Design review of a minibinder against a Marinobacter DUF3846 protein

The target was a DUF3846 domain-containing protein from Marinobacter.

Target sequence: MTNPERTAILIDPAKRTVTEVPYDGTSARFKELTGSERMEATPVINAGPGGRLDEEGFYIEGENLFEGYQYDDSILYDGDALFEHFSFFRFPLYPELVAGPVLIAGVDQDGKSCAPGITAADLQKHITWLGMSPA

Starting binder: PDFSPPKRRLSAQALEAQRRRERVEALETLVELLDDLLALMDRFINGDPTDKLLARIEKKYEAVKAYVDRVEAAQAQ

The predicted pose of the binder on its target:
């Protein structure tokens, strides 16, 4: 049985690119791919702006704006990116504007990182790039 | 004569148009950041004002300030 390389989707608003990249599920690889100093995770939320918040301030899924996407994928990001990155994007998998580069990754039944439930090509069709180019 | 085409220089009008587009993009981005902040504030005011939600509001507020500073620095160049 061939064990294909595990992948994630890298969204890089400074370069305005969406690419599938090899990803082993580690914070070290995330930091290498994004240049970030820390990694946090939040679930994908297939809802537009104005999604509801839970008691901890995380969005709860509202109206589904990205048809057919029902996977429990995650957004891997740097929590300080809003202070350090001035290139942003908006997409249907999170209700707020996202700063700096992130990974989109899935989780398999063994709890290991795997490809998310959407392709980079499909995701790119729904991204709005915002902000300033890095200096 | 020049045996390779010279790099095209932007006219004063083209440079002004480019700067206007950059200013509009910066303002559009600021509006999006403010919309996100206001959504969190609406949740806090009209809903469950938890400490975690307050921390998220404060973080977003500081991010807005950082972005304004970045835009102002870019305009001073």
């Amino acid at each position: 049985m061939t064990n294909p390389e595990r992948t994630a989707i890298l969204i890089d608003p400074a370069k305005r690119t969406v690419t599938e990249v090899p990803y082993d599920g580690t914070s070290a690889r995330f930091k290498e791919l994004t240049g970030s100093e820390r990694m946090e995770a939040t679930p994908v939320i297939n809802a537009g702006p104005g999604g509801r918040l839970d008691e901890e301030g995380f969005y709860i899924e509202g109206e589904n704006l990205f048809e057919g996407y029902q996977y429990d994928d995650s957004i891997l990001y740097d929590g300080d990116a809003l202070f350090e990155h001035f290139s942003f994007f908006r997409f249907p998998l999170y209700p707020e504007l996202v700063a700096g580069p992130v990974l989109i990754a899935g989780v398999d039944q063994d709890g290991k990182s795997c490809a998310p439930g959407i392709t980079a090509a499909d995701l790119q069709k729904h991204i709005t790039w915002l902000g300033m180019s890095p200096a | 004569p020049d045996f390779s085409p010279p790099k095209r220089r932007l006219s004063a009008q083209a440079l002004e148009a480019q700067r206007r587009r950059e200013r509009v993009e910066a303002l559009e981005t600021l509006v999006e950041l403010l919309d996100d902040l206001l959504a969190l504030m609406d949740r806090f005011i009209n809903g469950d004002p938890t400490d975690k939600l307050l921390a998220r509001i404060e973080k977003k507020y500081e991010a807005v300030k950082a972005y304004v500073d970045r835009v102002e620095a870019a305009q001073a160049q």

All structures and effects on binding were computed, and none was measured.

With p.Glu25Lys introduced into the binder, binding was predicted to weaken. Glu25, in the first helix, had formed a salt bridge with the target's Arg16, and the variant could not be placed reliably. Lysine may have been repelled by that arginine. The starting design was kept.

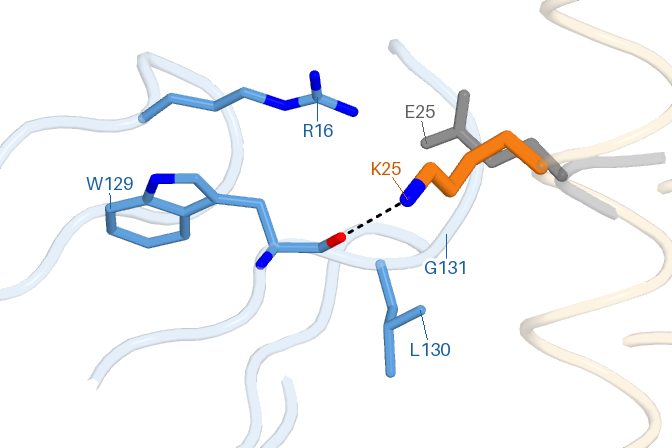
The p.Glu25Lys swap near the target's Arg16, Trp129, Leu130 and Gly131, with the old side chain gray, the new one orange and target residues blue. Throughout, dashed lines are the polar contacts of just the one model drawn; the description keeps to bonds found in a majority of the models.

Given p.Glu25Asp/p.Gly47Lys/p.Ala66Ser, the variant was expected to far surpass the starting design. Asp25 traded the salt bridge for packing against the target's Gly131, Lys47 grazed its Arg52, and Ser66, in the second helix, rested on its Phe83 where alanine had only brushed Phe86. The binder shifted and lost some first-helix packing, but its Lys59 now paired with the target's Asp80, and its Arg70 hydrogen-bonded to the backbone of Leu82 and Phe83. Those new anchors may explain the gain, though no single swap could be credited. All three were carried forward.

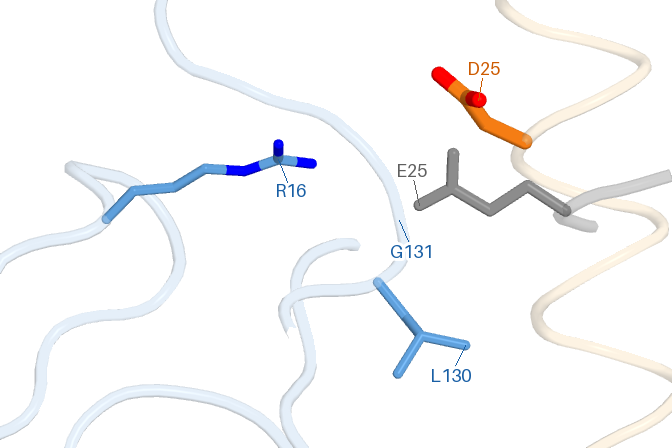
The p.Glu25Asp swap near the target's Arg16, Leu130 and Gly131.

The modelled interaction between the target and the p.Leu38Gly variant benefited. Neither residue at this first-helix position made steady contact with the target, although the binder's Leu33 gained packing against the target's Leu82. Glycine usually destabilizes helices, and any advantage here was presumably indirect. The swap was kept.

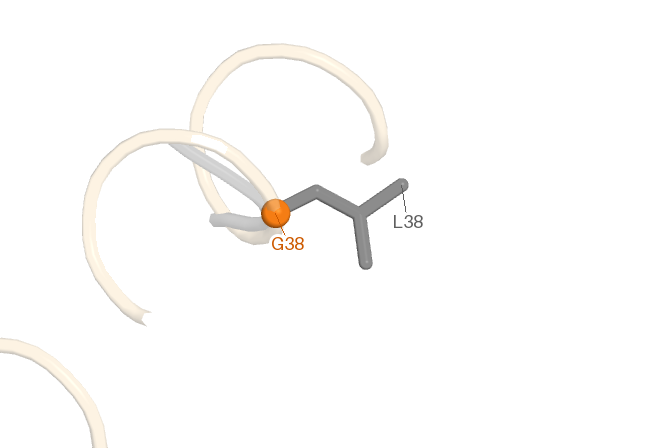
The p.Leu38Gly swap, with the old binder laid onto the new pose and no target residue close enough to draw.

When p.Pro1Gly was introduced, predicted binding stayed about the same. Neither proline nor glycine at the binder's N-terminus held any lasting contact with the target, and the swap was not adopted.

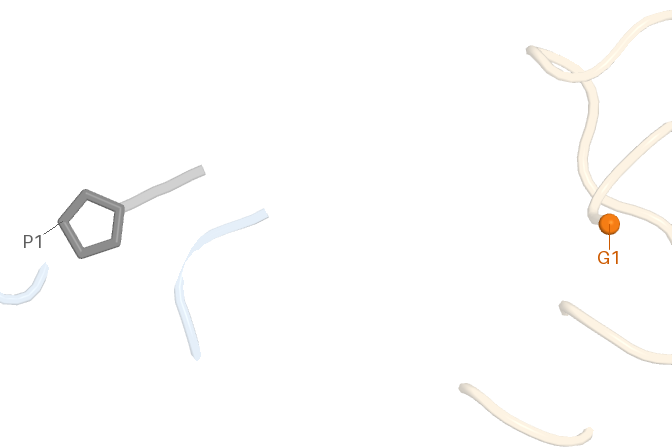
The p.Pro1Gly swap, with the old binder laid onto the new pose and no target residue within drawing range.

Given p.Arg70Lys, the variant was expected to fall far short of the best design so far. Arg70 had hydrogen-bonded to the backbone of the target's Leu82, Phe83 and His85 while lying against Phe83, Glu84 and Phe86. Lysine retained only the bonds to Phe83 and His85 and the packing on Phe86. Charge alone seemed insufficient, probably because arginine's broad guanidinium group can reach several carbonyls at once. Arg70 stayed.

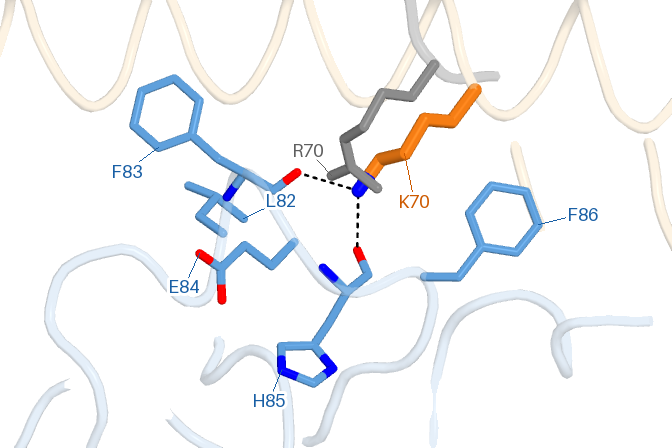
The p.Arg70Lys swap beside the target's Leu82, Phe83, Glu84, His85 and Phe86.

The computed interaction with the p.Thr29Val variant improved. Thr29, in the first helix, had touched the target's Phe88 and hydrogen-bonded to its Gly131 backbone. Valine gave up that bond, kept Phe88 and added Leu130. A methyl in place of the hydroxyl likely suited these nonpolar neighbors, and Val29 joined the best design so far.

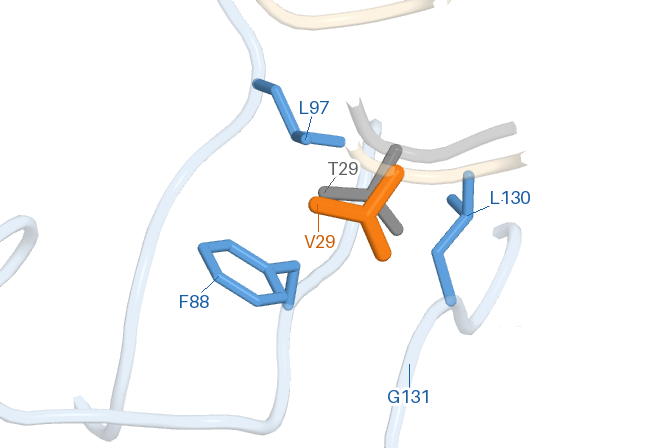
The p.Thr29Val swap among the target's Phe88, Leu97, Leu130 and Gly131.

With p.Asp36Phe in the binder, binding was predicted to weaken sharply. From the first helix, Asp36 had formed a salt bridge with the target's Arg90, packed against its Glu96 and hydrogen-bonded to its Leu97 backbone. A phenyl ring can make neither polar bond, which may be why no dependable pose emerged. The swap was dropped.

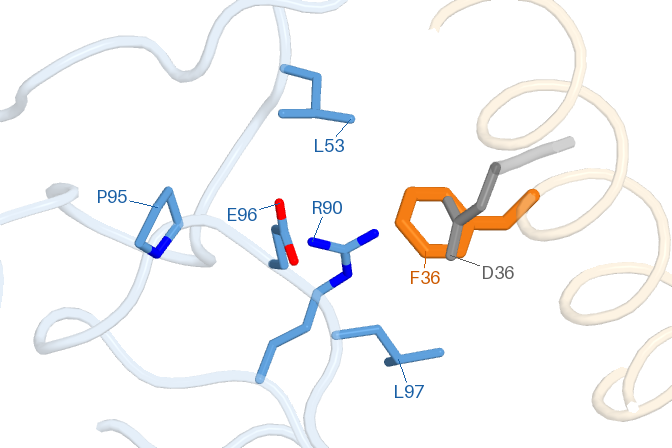
The p.Asp36Phe swap near the target's Leu53, Arg90, Pro95, Glu96 and Leu97.

Given p.Val29Leu/p.Glu32Ala/p.Tyr67Arg, the variant was expected to bind far less well than the best design so far. The swaps enlarged Val29, removed Glu32's salt bridge to the target's Arg90, and put a charge where Tyr67 had lain against the target's Phe88. The pose was too uncertain to show which mattered, and none was kept.

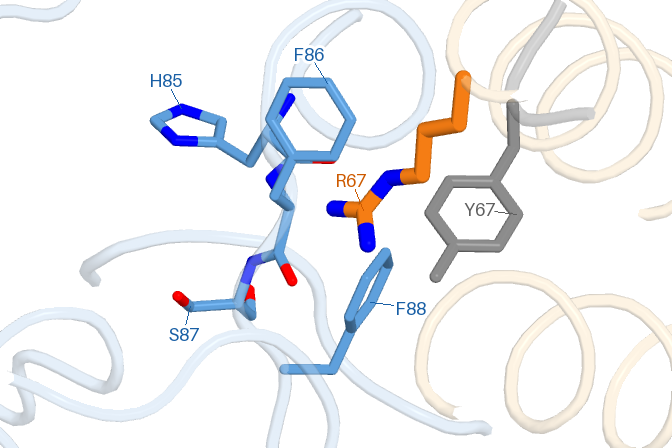
The p.Tyr67Arg swap near the target's His85, Phe86, Ser87 and Phe88, with the variant laid onto the earlier design's pose.

The predicted interaction with the p.Arg70Gln variant suffered. Of arginine's three backbone hydrogen bonds, glutamine kept only the one to the target's Phe83, and it still touched Phe86 but not Glu84. The shorter side chain apparently could not span this loop, though the contacts did not explain why it cost less than lysine. Arg70 was retained.

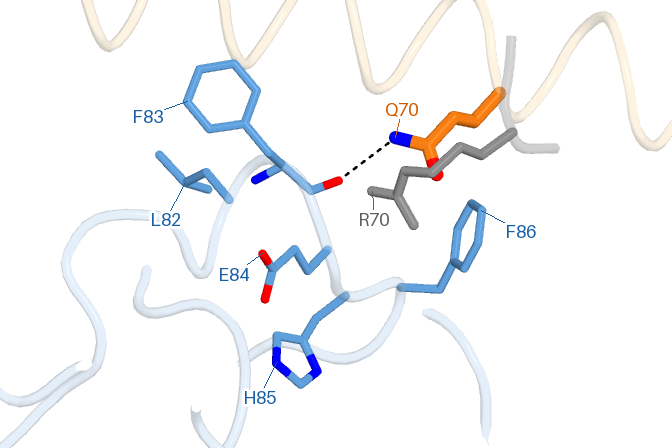
The p.Arg70Gln swap beside the target's Leu82, Phe83, Glu84, His85 and Phe86.

Once p.Asp36Glu was introduced, modelled binding weakened. Glutamate preserved the bonds to the target's Arg90 and Leu97 but brought its negative charge close to Glu96. The binder also lost Leu40's packing against that glutamate and Arg56's hydrogen bond to the target's Tyr94. The extra methylene probably set the charge less favorably, and Asp36 remained.

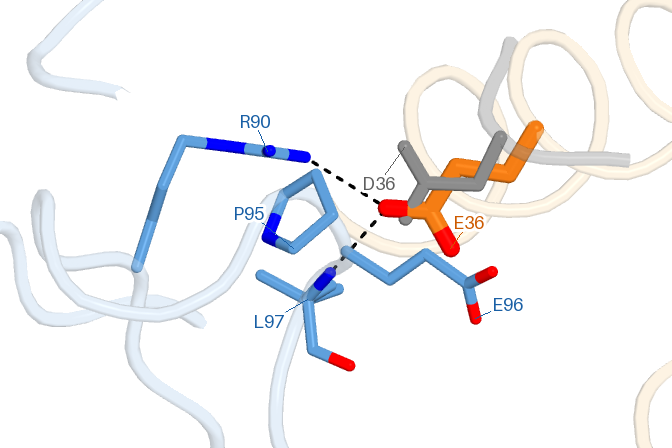
The p.Asp36Glu swap near the target's Arg90, Pro95, Glu96 and Leu97.

Given p.Val71Ile, the variant was expected to roughly equal the best design so far. Both side chains, late in the second helix, leaned on the target's Phe86, and the added carbon found no new partner. Valine was kept.

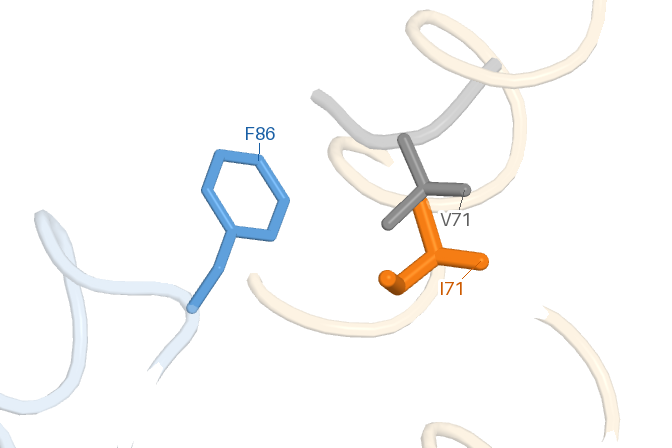
The p.Val71Ile swap next to the target's Phe86.

The computed interaction with the p.Asp36Leu/p.Leu40Pro/p.Glu62Arg variant suffered heavily, and its placement was unreliable. Leucine could not replace Asp36's polar bonds, proline risked kinking the first helix where Leu40 met the target's Glu96, and arginine reversed the charge of a residue resting on the target's Phe83. Any of these could have contributed, and all were discarded.

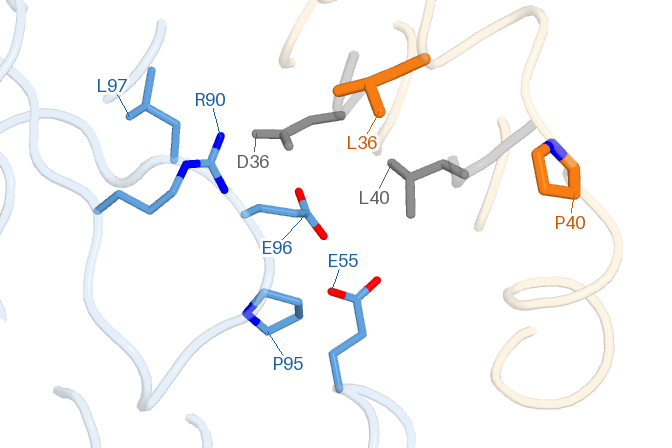
The p.Asp36Leu/p.Leu40Pro swaps near the target's Glu55, Arg90, Pro95, Glu96 and Leu97, with the variant laid onto the earlier design's pose.

With p.Asp36Ile/p.Lys52Met/p.Lys60Ile introduced, binding was predicted to become much weaker. The original residues had formed salt bridges with the target's Arg90, Glu56 and Glu96, respectively. Their nonpolar replacements gave no credible complex, plausibly because those charges were left without these partners. The effects could not be separated, and the set was dropped.

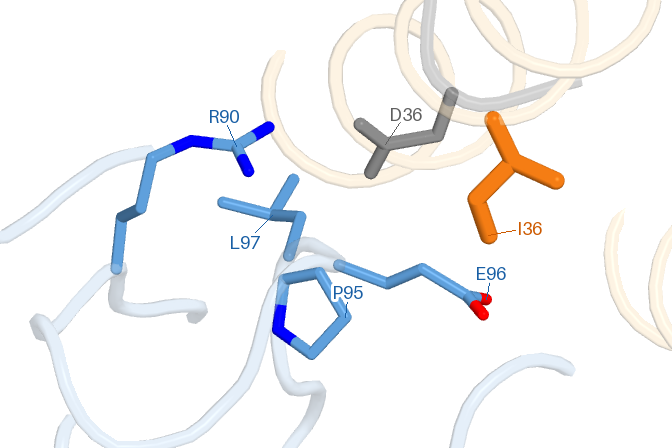
The p.Asp36Ile swap near the target's Arg90, Pro95, Glu96 and Leu97, with the variant laid onto the earlier design's pose.

Given p.Leu40Arg, the variant was expected to fall short of the best design so far. Arginine replaced leucine's packing against the target's Glu96 with a salt bridge. However, the binder's Asp36 now sat near Glu96's like charge, and its Arg56 lost the bond to the target's Tyr94. With the binder's Arg56 and Lys60 already paired to Glu96, another cation may have added little while disturbing its neighbors. Leu40 stayed.

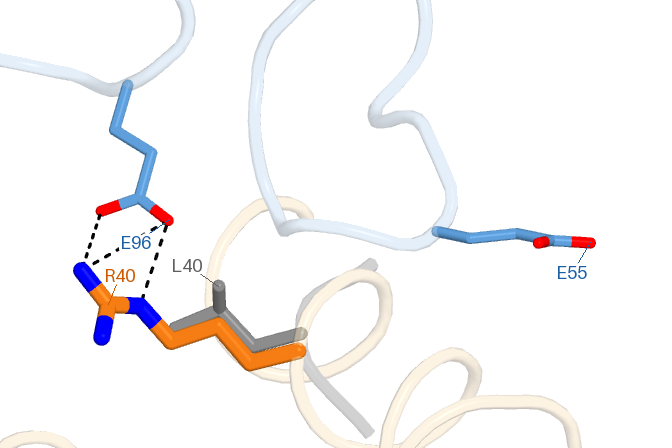
The p.Leu40Arg swap near the target's Glu55 and Glu96.

The modelled interaction with the p.Glu32Gln/p.Asp36Ser/p.Leu40Trp variant deteriorated greatly. Both acids that had paired with the target's Arg90 became neutral, and a bulky ring replaced the leucine beside its Glu96. Lost charge pairing was a likely cause, but without a trustworthy pose crowding could not be excluded. None was carried forward.

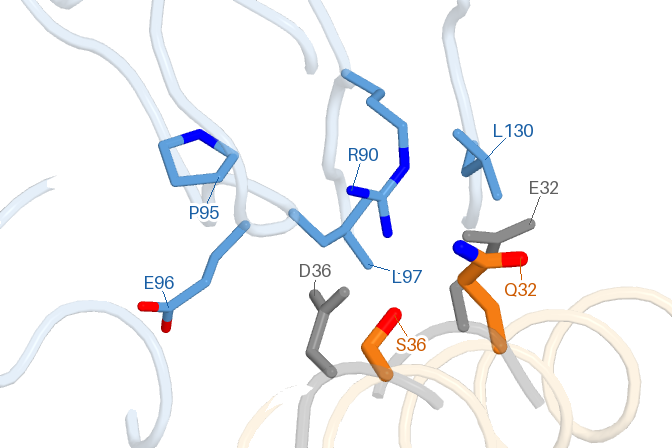
The p.Asp36Ser/p.Glu32Gln swaps near the target's Arg90, Pro95, Glu96, Leu97 and Leu130, with the variant laid onto the earlier design's pose.

When p.Leu33Ile/p.Lys59Met/p.Tyr67Phe was introduced, predicted binding weakened. Ile33 only skimmed the target's Leu97, against which leucine had packed. Met59 lay on the target's Leu82 and Phe83 but lacked lysine's salt bridge to Asp80 and hydrogen bond to the Gly79 backbone. Phe67 kept the target's Phe88 and added Phe86. The new packing apparently did not repay the losses, though no swap was isolated, and the set was not kept.

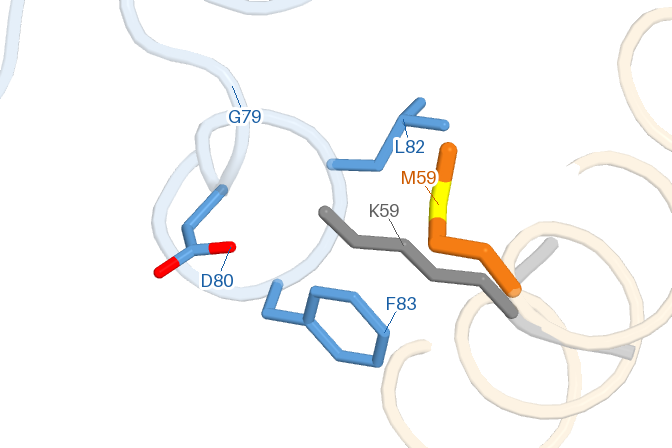
The p.Lys59Met swap beside the target's Gly79, Asp80, Leu82 and Phe83.

The best design overall carried p.Glu25Asp/p.Thr29Val/p.Leu38Gly/p.Gly47Lys/p.Ala66Ser. It had a confidently modelled interface and was predicted to bind far better than the starting design.

Final binder: PDFSPPKRRLSAQALEAQRRRERVDALEVLVELLDDLGALMDRFINKDPTDKLLARIEKKYEAVKSYVDRVEAAQAQ

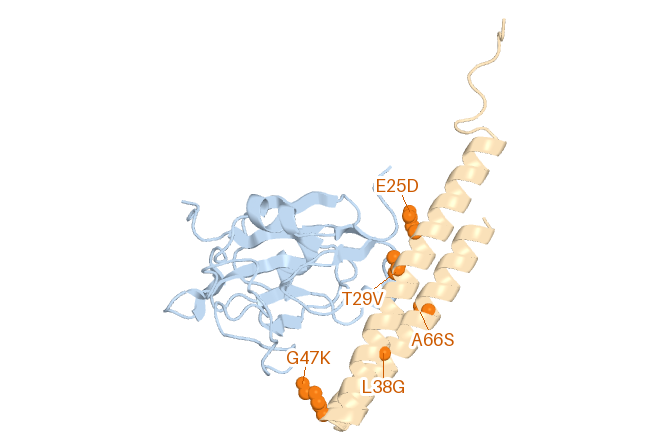
The whole final complex, with the target pale blue, the binder pale orange and side chains that differ from the start shown as orange spheres.

The predictions favored two precise polar anchors on the binder: a short acid, Asp36, meeting the target's Arg90 and Leu97 backbone, and Arg70 spanning the target's backbone at Leu82, Phe83 and His85. Even conservative replacements of either lowered predicted binding. In support, the binder's Glu32 also paired with Arg90, while its Lys52, Lys59 and Arg56/Lys60 met the target's Glu56, Asp80 and Glu96, respectively, although none of these was tested alone.

For packing, the predictions favored valine over threonine at binder position 29, against the target's Phe88 and Leu130, and leucine over arginine at 40. Valine and isoleucine served about equally at 71. The binder's Leu33 and Tyr67 covered the target's Leu97 and Phe88, and its Glu62, Ala63 and Ser66 lay against the target's Phe83. The models argued against lysine at binder position 25, a longer or nonpolar side chain at 36, lysine or glutamine at 70, and combinations that traded salt bridges for hydrophobic bulk.